# Side-chain swaps in a nanobody designed against rhodanese

The target was a bacterial rhodanese: MEILTSKQMVALAKQDIQEVDVNKANEMIKDSKTLIVDVREPGEFAEGHIAGAVNVPRGVLEFKLDPENSKELEHLQKKDLPMLVYCRSGSRSALAVQSIQKLGYSLAVSMIGGMEQWSKDGLPATCK

The starting nanobody, numbered sequentially along its chain, was: EVQLVESGGGLVQAGGSLRLSCVASGITFSGGYTAWYRQPPGNERDWVATIFDDLTAYADSVKGRFTVSRDNAKNTLYLQMNSLEPEDTATYYCWDYRNNIWGQGTLVTVSS

Computed backbone of the complex, before any changes:
């Protein structure tokens, strides 16, 4: 088994998933029933996030999105809807999407550049 | 005027196949989220399949039997239905999320 760095693990995840840039992500959230999942830590979320996002930290994501394990987030457990998954820069969300595809979230995509690129492009964020 | 028109429904024996079409006018399907739903007699509308860009997802009850696809040049959404069962009897609707519009539906009856 080849030992990988974290960057190599992310690069491999990106080969297995679909990614969208921030412009496509912005269209997804305006024009669809897109579920928005912020996999950053709660402190990051509290300082600014995409309106409508639910904070589900990467470390618990698979358990919160598994209906066999939890009913807390039933509104996110919708496999018929697109899901936009993002983090600070796109690395954690790439790993997250690779993982939850195995739970049946076939319409999940990772946002390239994460909240950093979102903010850099002047797209709206909220603390609520 | 924005409109979705389904076609291809009909009566088919169990084990048979049908291909449904949904033609859009006034909008384009490319780059969007579109789906098939079905309403069995006397029941609520149930999700069948979704296509979003290159991604597809299917309800468990149809997985492996149904295939959703899109022809952007013809602005048409398709649902290929194989190995049909009587429980697949329903009116099938296409839906476009961006414009929040439904077609009028096409009836599929699967006889045993």
């Amino acid at each position: 088994m080849e030992i990988l760095t974290s960057k190599q693990m992310v690069a491999l995840a990106k080969q297995d998933i679909q990614e969208v840039d921030v412009n496509k992500a912005n269209e997804m959230i305006k024009d669809s029933k897109t579920l928005i999942v912020d996999v950053r830590e709660p402190g990051e979320f509290a300082e600014g996030h995409i309106a409508g996002a639910v904070n589900v930290p990467r470390g618990v994501l698979e358990f919160k999105l598994d209906p066999e394990n939890s009913k807390e987030l039933e509104h996110l457990q919708k496999k018929d809807l697109p899901m936009l998954v993002y983090c600070r820069s796109g690395s954690r969300s790439a790993l997250a999407v690779q993982s939850i595809q195995k739970l049946g979230y076939s319409l999940a995509v990772s946002m390239i550049g994460g909240m950093e690129q979102w903010s850099k492009d002047g797209l709206p964020a909220t603390c609520k | 005027e924005v409109q979705l028109v389904e076609s291809g429904g009909g009566l088919v024996q169990a084990g048979g196949s049908l291909r449904l079409s949904c033609v859009a006018s006034g909008i384009t399907f490319s780059g969007g989220y579109t789906a098939w739903y079905r309403q069995p007699p006397g029941n609520e509308r149930d999700w069948v399949a979704t296509i979003f860009d290159d991604l597809t997802a299917y309800a468990d009850s149809v997985k492996g039997r149904f295939t959703v696809s899109r022809d952007n040049a013809k602005n048409t959404l398709y649902l290929q239905m194989n190995s049909l069962e009587p429980e697949d009897t329903a009116t099938y609707y296409c839906w476009d999320y961006r414009n929040n519009i439904w077609g009028q539906g096409t009836l599929v009856t699967v006889s045993s």

All structures and outcomes were computed predictions, not measurements.

## 1. Positions 53 and 98

Binder aspartate 53, salt-bridged to target Lys24, and arginine 98, resting against target Asp31, were both changed to tyrosine. Predicted binding got worse, and the starting design remained the incumbent. The variant could not be placed reliably; aromatic rings may have suited these charged partners poorly, but neither swap could be blamed individually.

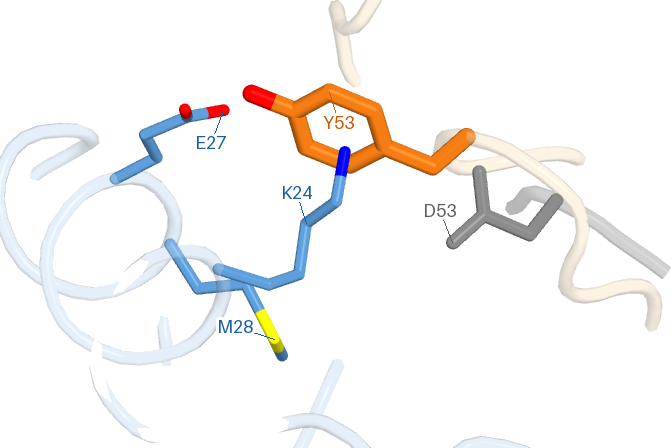
Aspartate 53 to tyrosine near target Lys24, Glu27 and Met28, with the old side chain gray, the new one orange and target residues blue. Each close-up shows one of several predicted models, with close polar atoms joined by dashes; only those that persist from model to model count as bonds in the text.

## 2. Position 55

Binder leucine 55, which lay against target Gln18 and Leu107, was changed to asparagine. The swap rendered the binder less potent in the prediction. No dependable binding arrangement emerged, possibly because a polar amide was a poor substitute for hydrocarbon beside the target's leucine.

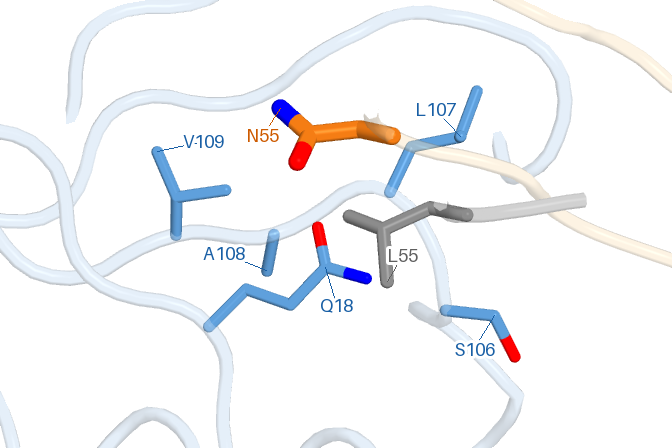
Leucine 55 to asparagine, with target Gln18, Leu107 and Val109.

## 3. Positions 55 and 57

This step changed leucine 55 to phenylalanine and alanine 57 to arginine. Both original residues touched target Leu107, and the leucine also met target Gln18. Once the pair was in the sequence, predicted affinity was lower. The new contacts were uncertain, though enlarging both side chains may have crowded the surface they shared.

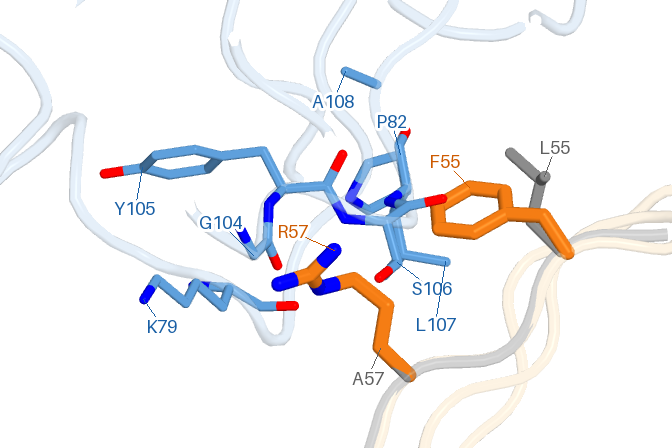
Leucine 55 to phenylalanine and alanine 57 to arginine, overlaid on the earlier pose near target Pro82, Ser106 and Leu107.

## 4. Positions 57 and 97

Alanine 57 to serine was combined with tyrosine 97 to arginine. The alanine touched target Leu107, while the tyrosine lay along target Asp31, Ser32 and Lys33 and hydrogen-bonded to the Ser32 backbone. With these swaps installed, the design was predicted to be an inferior binder. Its position was unresolved; a hydroxyl beside Leu107 or a positive charge near Lys33 could have been responsible.

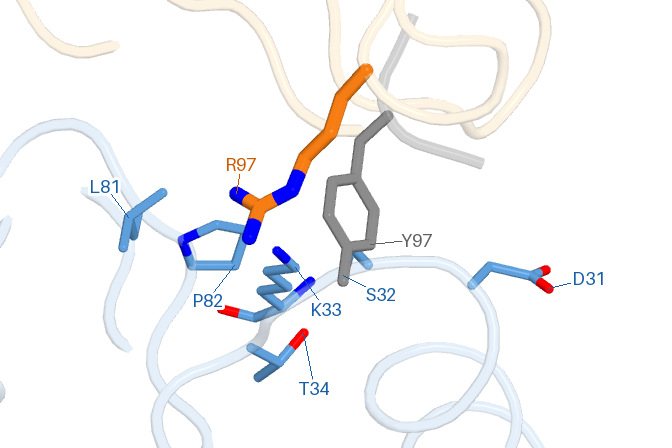
Tyrosine 97 to arginine, with target Asp31, Ser32 and Lys33.

## 5. Position 55

Leucine 55 to isoleucine altered the side chain touching target Gln18 and Leu107. The computed verdict was reduced binding, with no trustworthy geometry. Because the residues are hydrophobic isomers, the loss suggested that shape mattered here, isoleucine branching closer to the backbone.

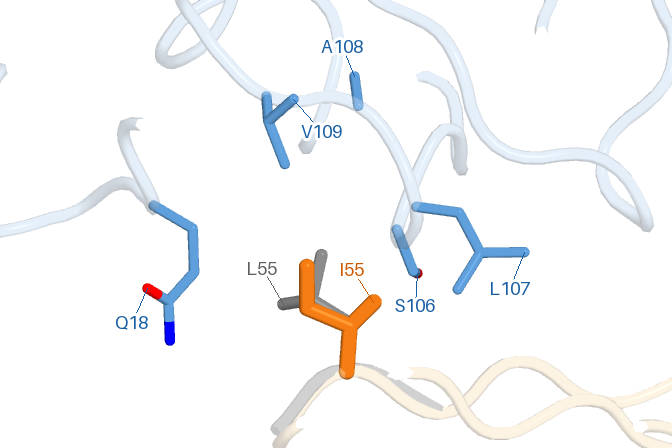
Leucine 55 to isoleucine, overlaid on the earlier pose beside target Gln18, Leu107 and Val109.

## 6. Position 55

Leucine 55 to lysine introduced a charge at the same contact with target Gln18 and Leu107. Modelled binding got worse, so the starting design still stood. No clear complex was obtained, but partly burying an ammonium group against a nonpolar surface would plausibly have been costly.

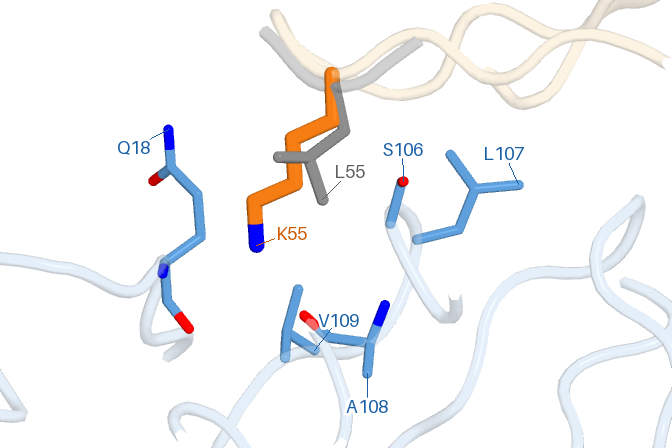
Leucine 55 to lysine, superimposed on the earlier pose with target Gln18, Leu107 and Val109.

## 7. Positions 33 and 52

Tyrosine 33 to lysine accompanied phenylalanine 52 to isoleucine. The tyrosine hydrogen-bonded to the target's Asp80 backbone and touched Leu81 and Pro82; the phenylalanine contacted target Lys24, Met28 and Pro82. Together the swaps lowered predicted potency. The variant's contacts could not be assigned, although removing both rings may have loosened the packing around Pro82.

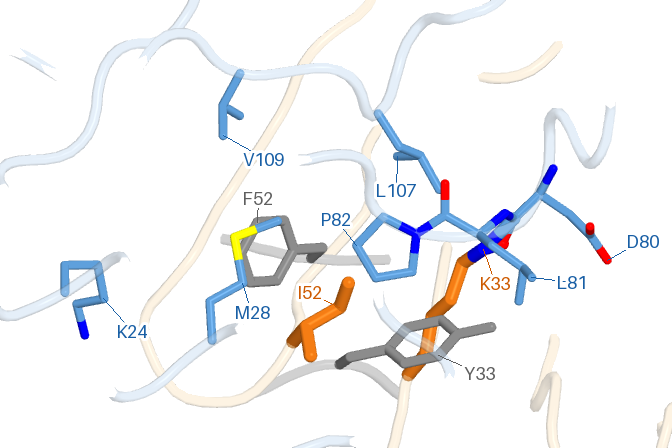
Tyrosine 33 to lysine and phenylalanine 52 to isoleucine, with target Lys24, Met28, Asp80 and Pro82.

## 8. Position 57

Alanine 57 to glycine removed a methyl group that sat against target Leu107. Once glycine was in the sequence, predicted affinity was higher, and the variant became the incumbent.

Gly57 only grazed target Ser106 and Leu107. However, binder Trp47 now reached Leu107, and binder Thr56 and Tyr58 formed backbone hydrogen bonds to target Gln18 and Ser106, respectively. Binder Thr50 lost its bond to the target's Asp80 backbone. Glycine's small size and flexibility probably let its neighbours settle closer to the target.

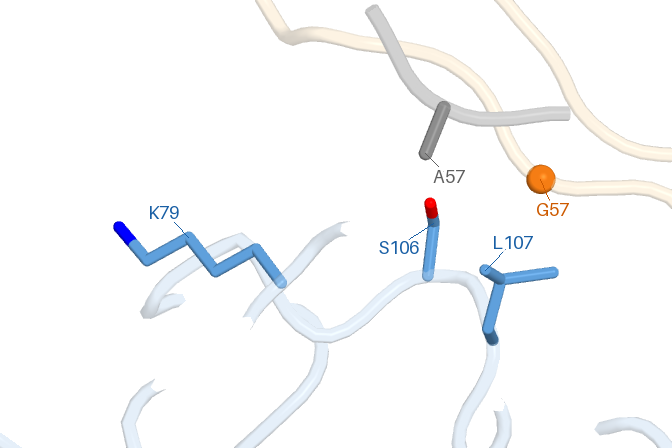
Alanine 57 to glycine, with target Lys79, Ser106 and Leu107.

## 9. Positions 52 and 55

Phenylalanine 52 to leucine was paired with leucine 55 to tryptophan. In the new incumbent, Phe52 touched target Lys24 and Met28, and Leu55 touched target Gln18 and Val109. With both installed, the design was predicted to be a far inferior binder. It lacked a credible placement, perhaps because one contact had shrunk while the other was overfilled.

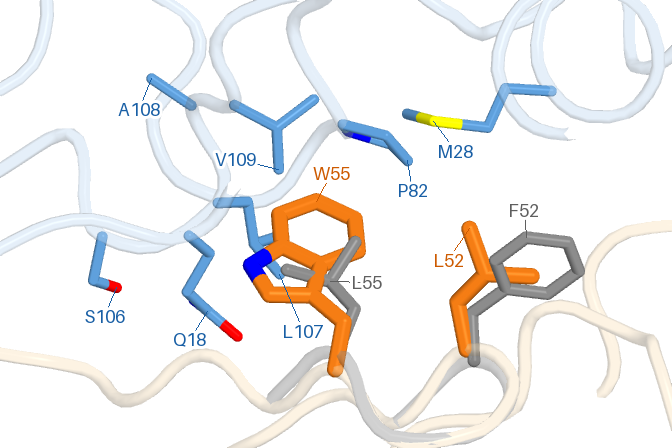
Phenylalanine 52 to leucine and leucine 55 to tryptophan, overlaid on the earlier pose near target Gln18, Met28 and Val109.

## 10. Position 97

Tyrosine 97 to phenylalanine removed the hydroxyl from a ring lying against target Lys33. The predicted verdict was essentially unchanged binding, and the incumbent kept its tyrosine. Phe97 retained the Lys33 contact and also met target Pro82, suggesting that the hydroxyl contributed little in this design.

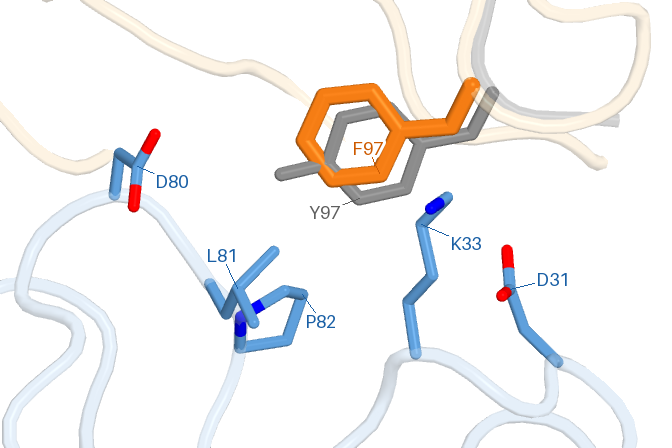
Tyrosine 97 to phenylalanine, with target Lys33, Asp80 and Pro82.

## 11. Positions 50 and 57

This step changed threonine 50 to asparagine and glycine 57 to lysine. The threonine leaned on target Leu107, while the glycine brushed target Ser106 and Leu107. Predicted binding got much worse, leaving the interface undefined. Lysine may have obstructed the close approach that glycine allowed, although losing threonine's methyl group could also have mattered.

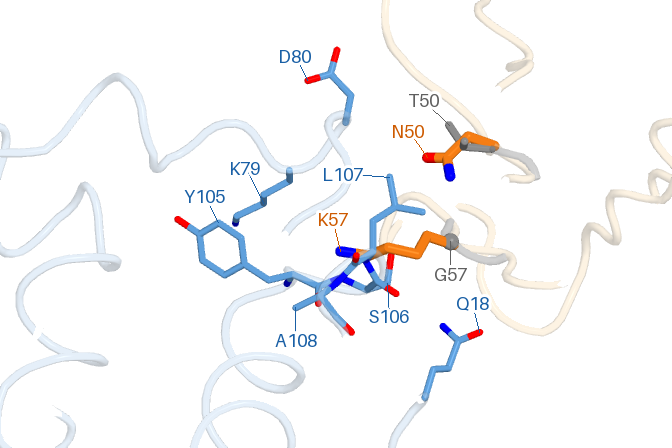
Threonine 50 to asparagine and glycine 57 to lysine, superimposed on the earlier pose with target Asp80, Ser106 and Leu107.

## 12. Positions 53 and 56

Aspartate 53 to serine came with threonine 56 to isoleucine. The aspartate formed a salt bridge with target Lys24, and the threonine a backbone hydrogen bond to target Gln18. The pair rendered the binder far less potent in the prediction. No reliable structure explained the loss or apportioned it between the swaps.

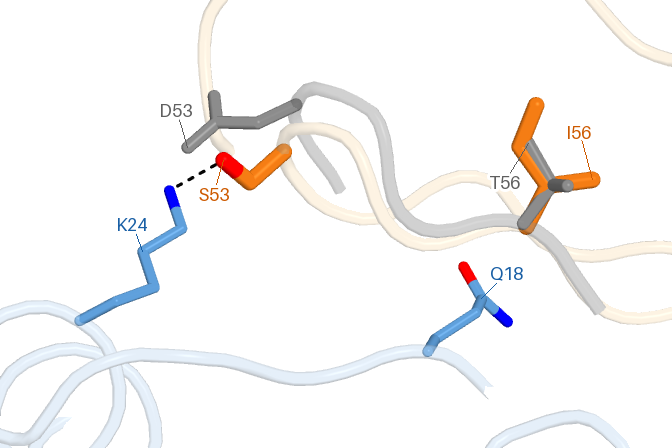
Aspartate 53 to serine and threonine 56 to isoleucine, with target Gln18 and Lys24.

## 13. Positions 52 and 53

Phenylalanine 52 to aspartate and aspartate 53 to asparagine replaced the ring against target Lys24 and Met28 and the charge paired with Lys24. Once both were present, computed affinity was much lower. The binding mode was uncertain, but a carboxylate beside nonpolar Met28 was a plausible liability.

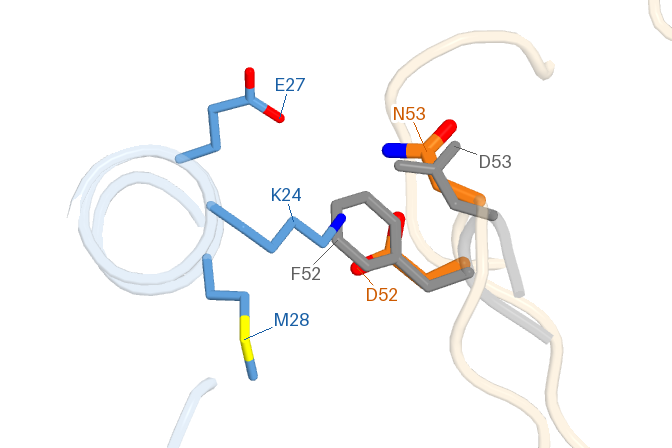
Phenylalanine 52 to aspartate and aspartate 53 to asparagine, with target Lys24, Glu27 and Met28.

## 14. Position 52

Phenylalanine 52 to leucine, made alone, replaced the ring touching target Lys24 and Met28. With leucine installed, the design was modelled as an inferior binder. Leu52 kept the Met28 contact but no longer reached Lys24, suggesting that the broader ring was needed to span both.

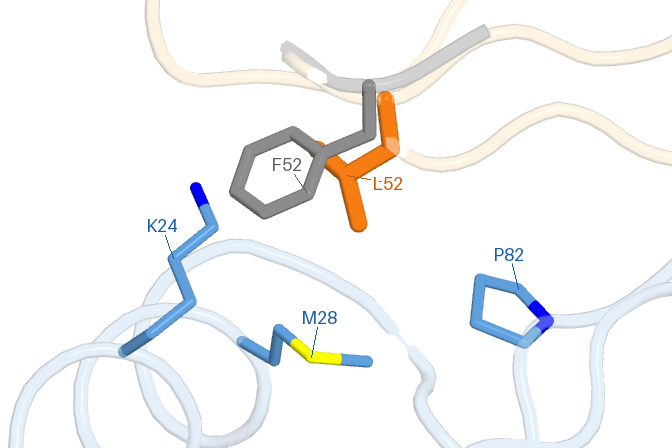
Phenylalanine 52 to leucine, with target Lys24, Met28 and Pro82.

## 15. Positions 57 and 58

Glycine 57 to valine was combined with tyrosine 58 to arginine. The glycine skimmed target Ser106 and Leu107, and the tyrosine made a backbone hydrogen bond to Ser106. The computed verdict was greatly reduced binding, with no settled pose. A branched side chain at 57 may have pushed the backbones apart, though arginine's effect could not be separated.

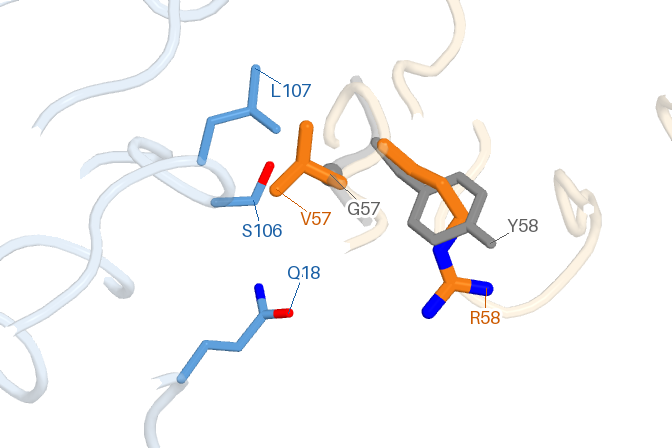
Glycine 57 to valine and tyrosine 58 to arginine, overlaid on the earlier pose beside target Gln18, Ser106 and Leu107.

## 16. Positions 55 and 97

Leucine 55 to glycine removed the side chain touching target Gln18 and Val109, while tyrosine 97 to phenylalanine altered the ring against target Lys33. Predicted binding got much worse, and the new contacts were indeterminate. Since the phenylalanine swap alone had been roughly neutral, losing leucine's packing was the likelier cause.

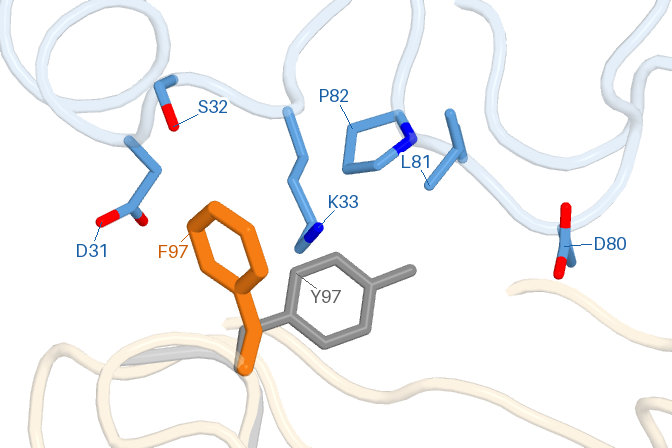
Tyrosine 97 to phenylalanine, superimposed on the earlier pose near target Lys33, Asp80 and Pro82.

## 17. Positions 33 and 98

Tyrosine 33 to isoleucine accompanied arginine 98 to threonine. The tyrosine rested on target Pro82, and the arginine made only glancing contact with target Asp31. These swaps rendered the binder more potent in the prediction, and both joined Gly57 in the incumbent.

Ile33 touched target Asp31 as well as Pro82, and Thr98 hydrogen-bonded to Asp31. Binder Thr50 regained its bond to the target's Asp80 backbone, while binder Thr56 lost its bond to target Gln18. The more compact residues may have fitted better around Asp31, but neither was tested alone.

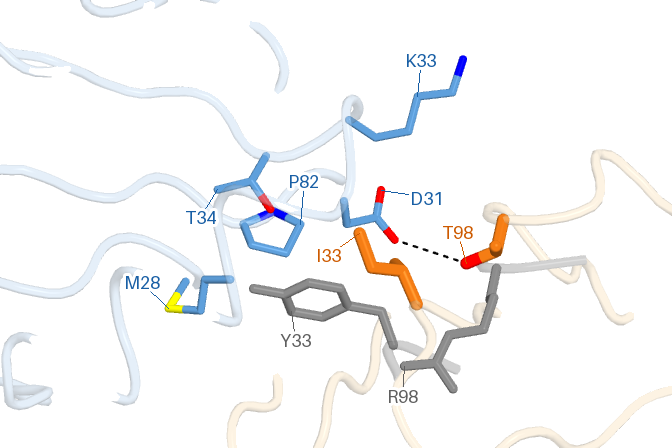
Tyrosine 33 to isoleucine and arginine 98 to threonine, with target Asp31, Lys33 and Pro82.

## 18. Positions 53 and 100

Aspartate 53 to serine was paired with asparagine 100 to glutamate. The aspartate lay against target Lys24 in a salt bridge, close to the like charge of target Glu27; the asparagine had no consistent target contact. Once both swaps were in the sequence, predicted affinity was much higher, and the variant became the incumbent.

Ser53 hydrogen-bonded to Lys24, and Glu100 formed a salt bridge with target Lys33. Binder Ile33 also met that lysine, while binder Tyr97 left it and hydrogen-bonded to target Asp80. Binder Thr98 lost its bond to target Asp31. The gain may have reflected the new charge pair, relief of repulsion from Glu27, or both. Serine had also featured in the large loss at step 12, so it could not be credited alone.

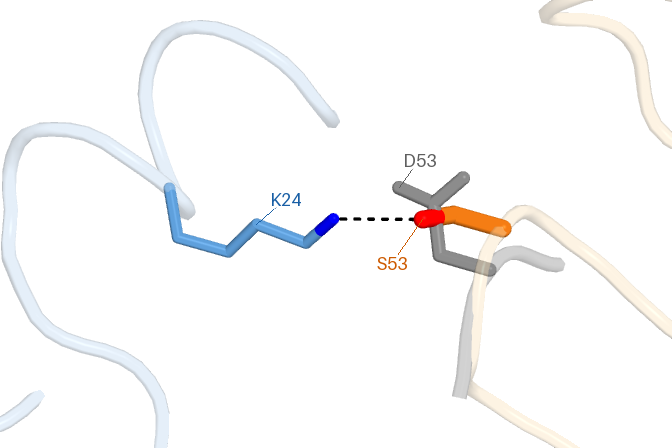
Aspartate 53 to serine, with target Lys24.

## What the predictions favored

The best design, predicted to bind far better than the start, combined tyrosine 33 to isoleucine, aspartate 53 to serine, alanine 57 to glycine, arginine 98 to threonine and asparagine 100 to glutamate.

Its sequence was: EVQLVESGGGLVQAGGSLRLSCVASGITFSGGITAWYRQPPGNERDWVATIFSDLTGYADSVKGRFTVSRDNAKNTLYLQMNSLEPEDTATYYCWDYTNEIWGQGTLVTVSS

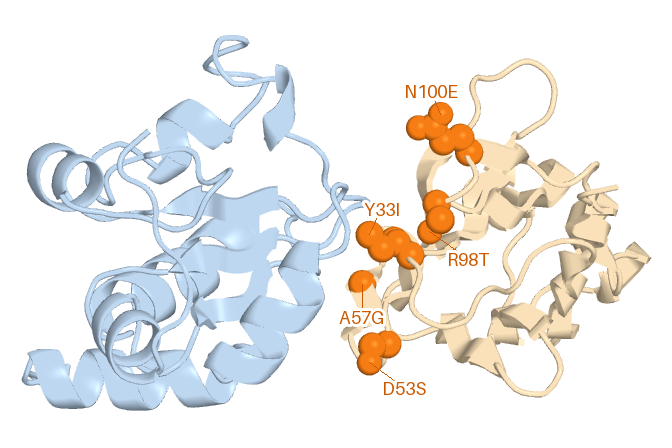
The whole final complex, with the target pale blue, the binder pale orange and side chains differing from the start as orange spheres.

The predictions favored a closely fitted nonpolar centre: an aromatic ring at binder position 52 against target Met28 and Pro82, leucine at 55 against target Pro82, Leu107 and Val109, and glycine at 57. The glycine apparently let binder Trp47 reach target Leu107 and binder Tyr58 form its backbone bond to target Ser106.

Around this centre, they favored polar partners for the target's charges. Binder Tyr37, Thr50 and Tyr97 hydrogen-bonded to target Asp80, binder Ser53 and Asp54 engaged target Lys24, and binder Glu100 paired with target Lys33. Compact residues at 33 and 98 were supported only as a pair, as were a small hydroxyl-bearing residue at 53 and an acid at 100.

The predictions disfavored polar, charged or differently branched replacements for Leu55, and trading the Phe52 ring for a smaller side chain. They also argued against any side chain at 57, although only alanine was compared with glycine in isolation.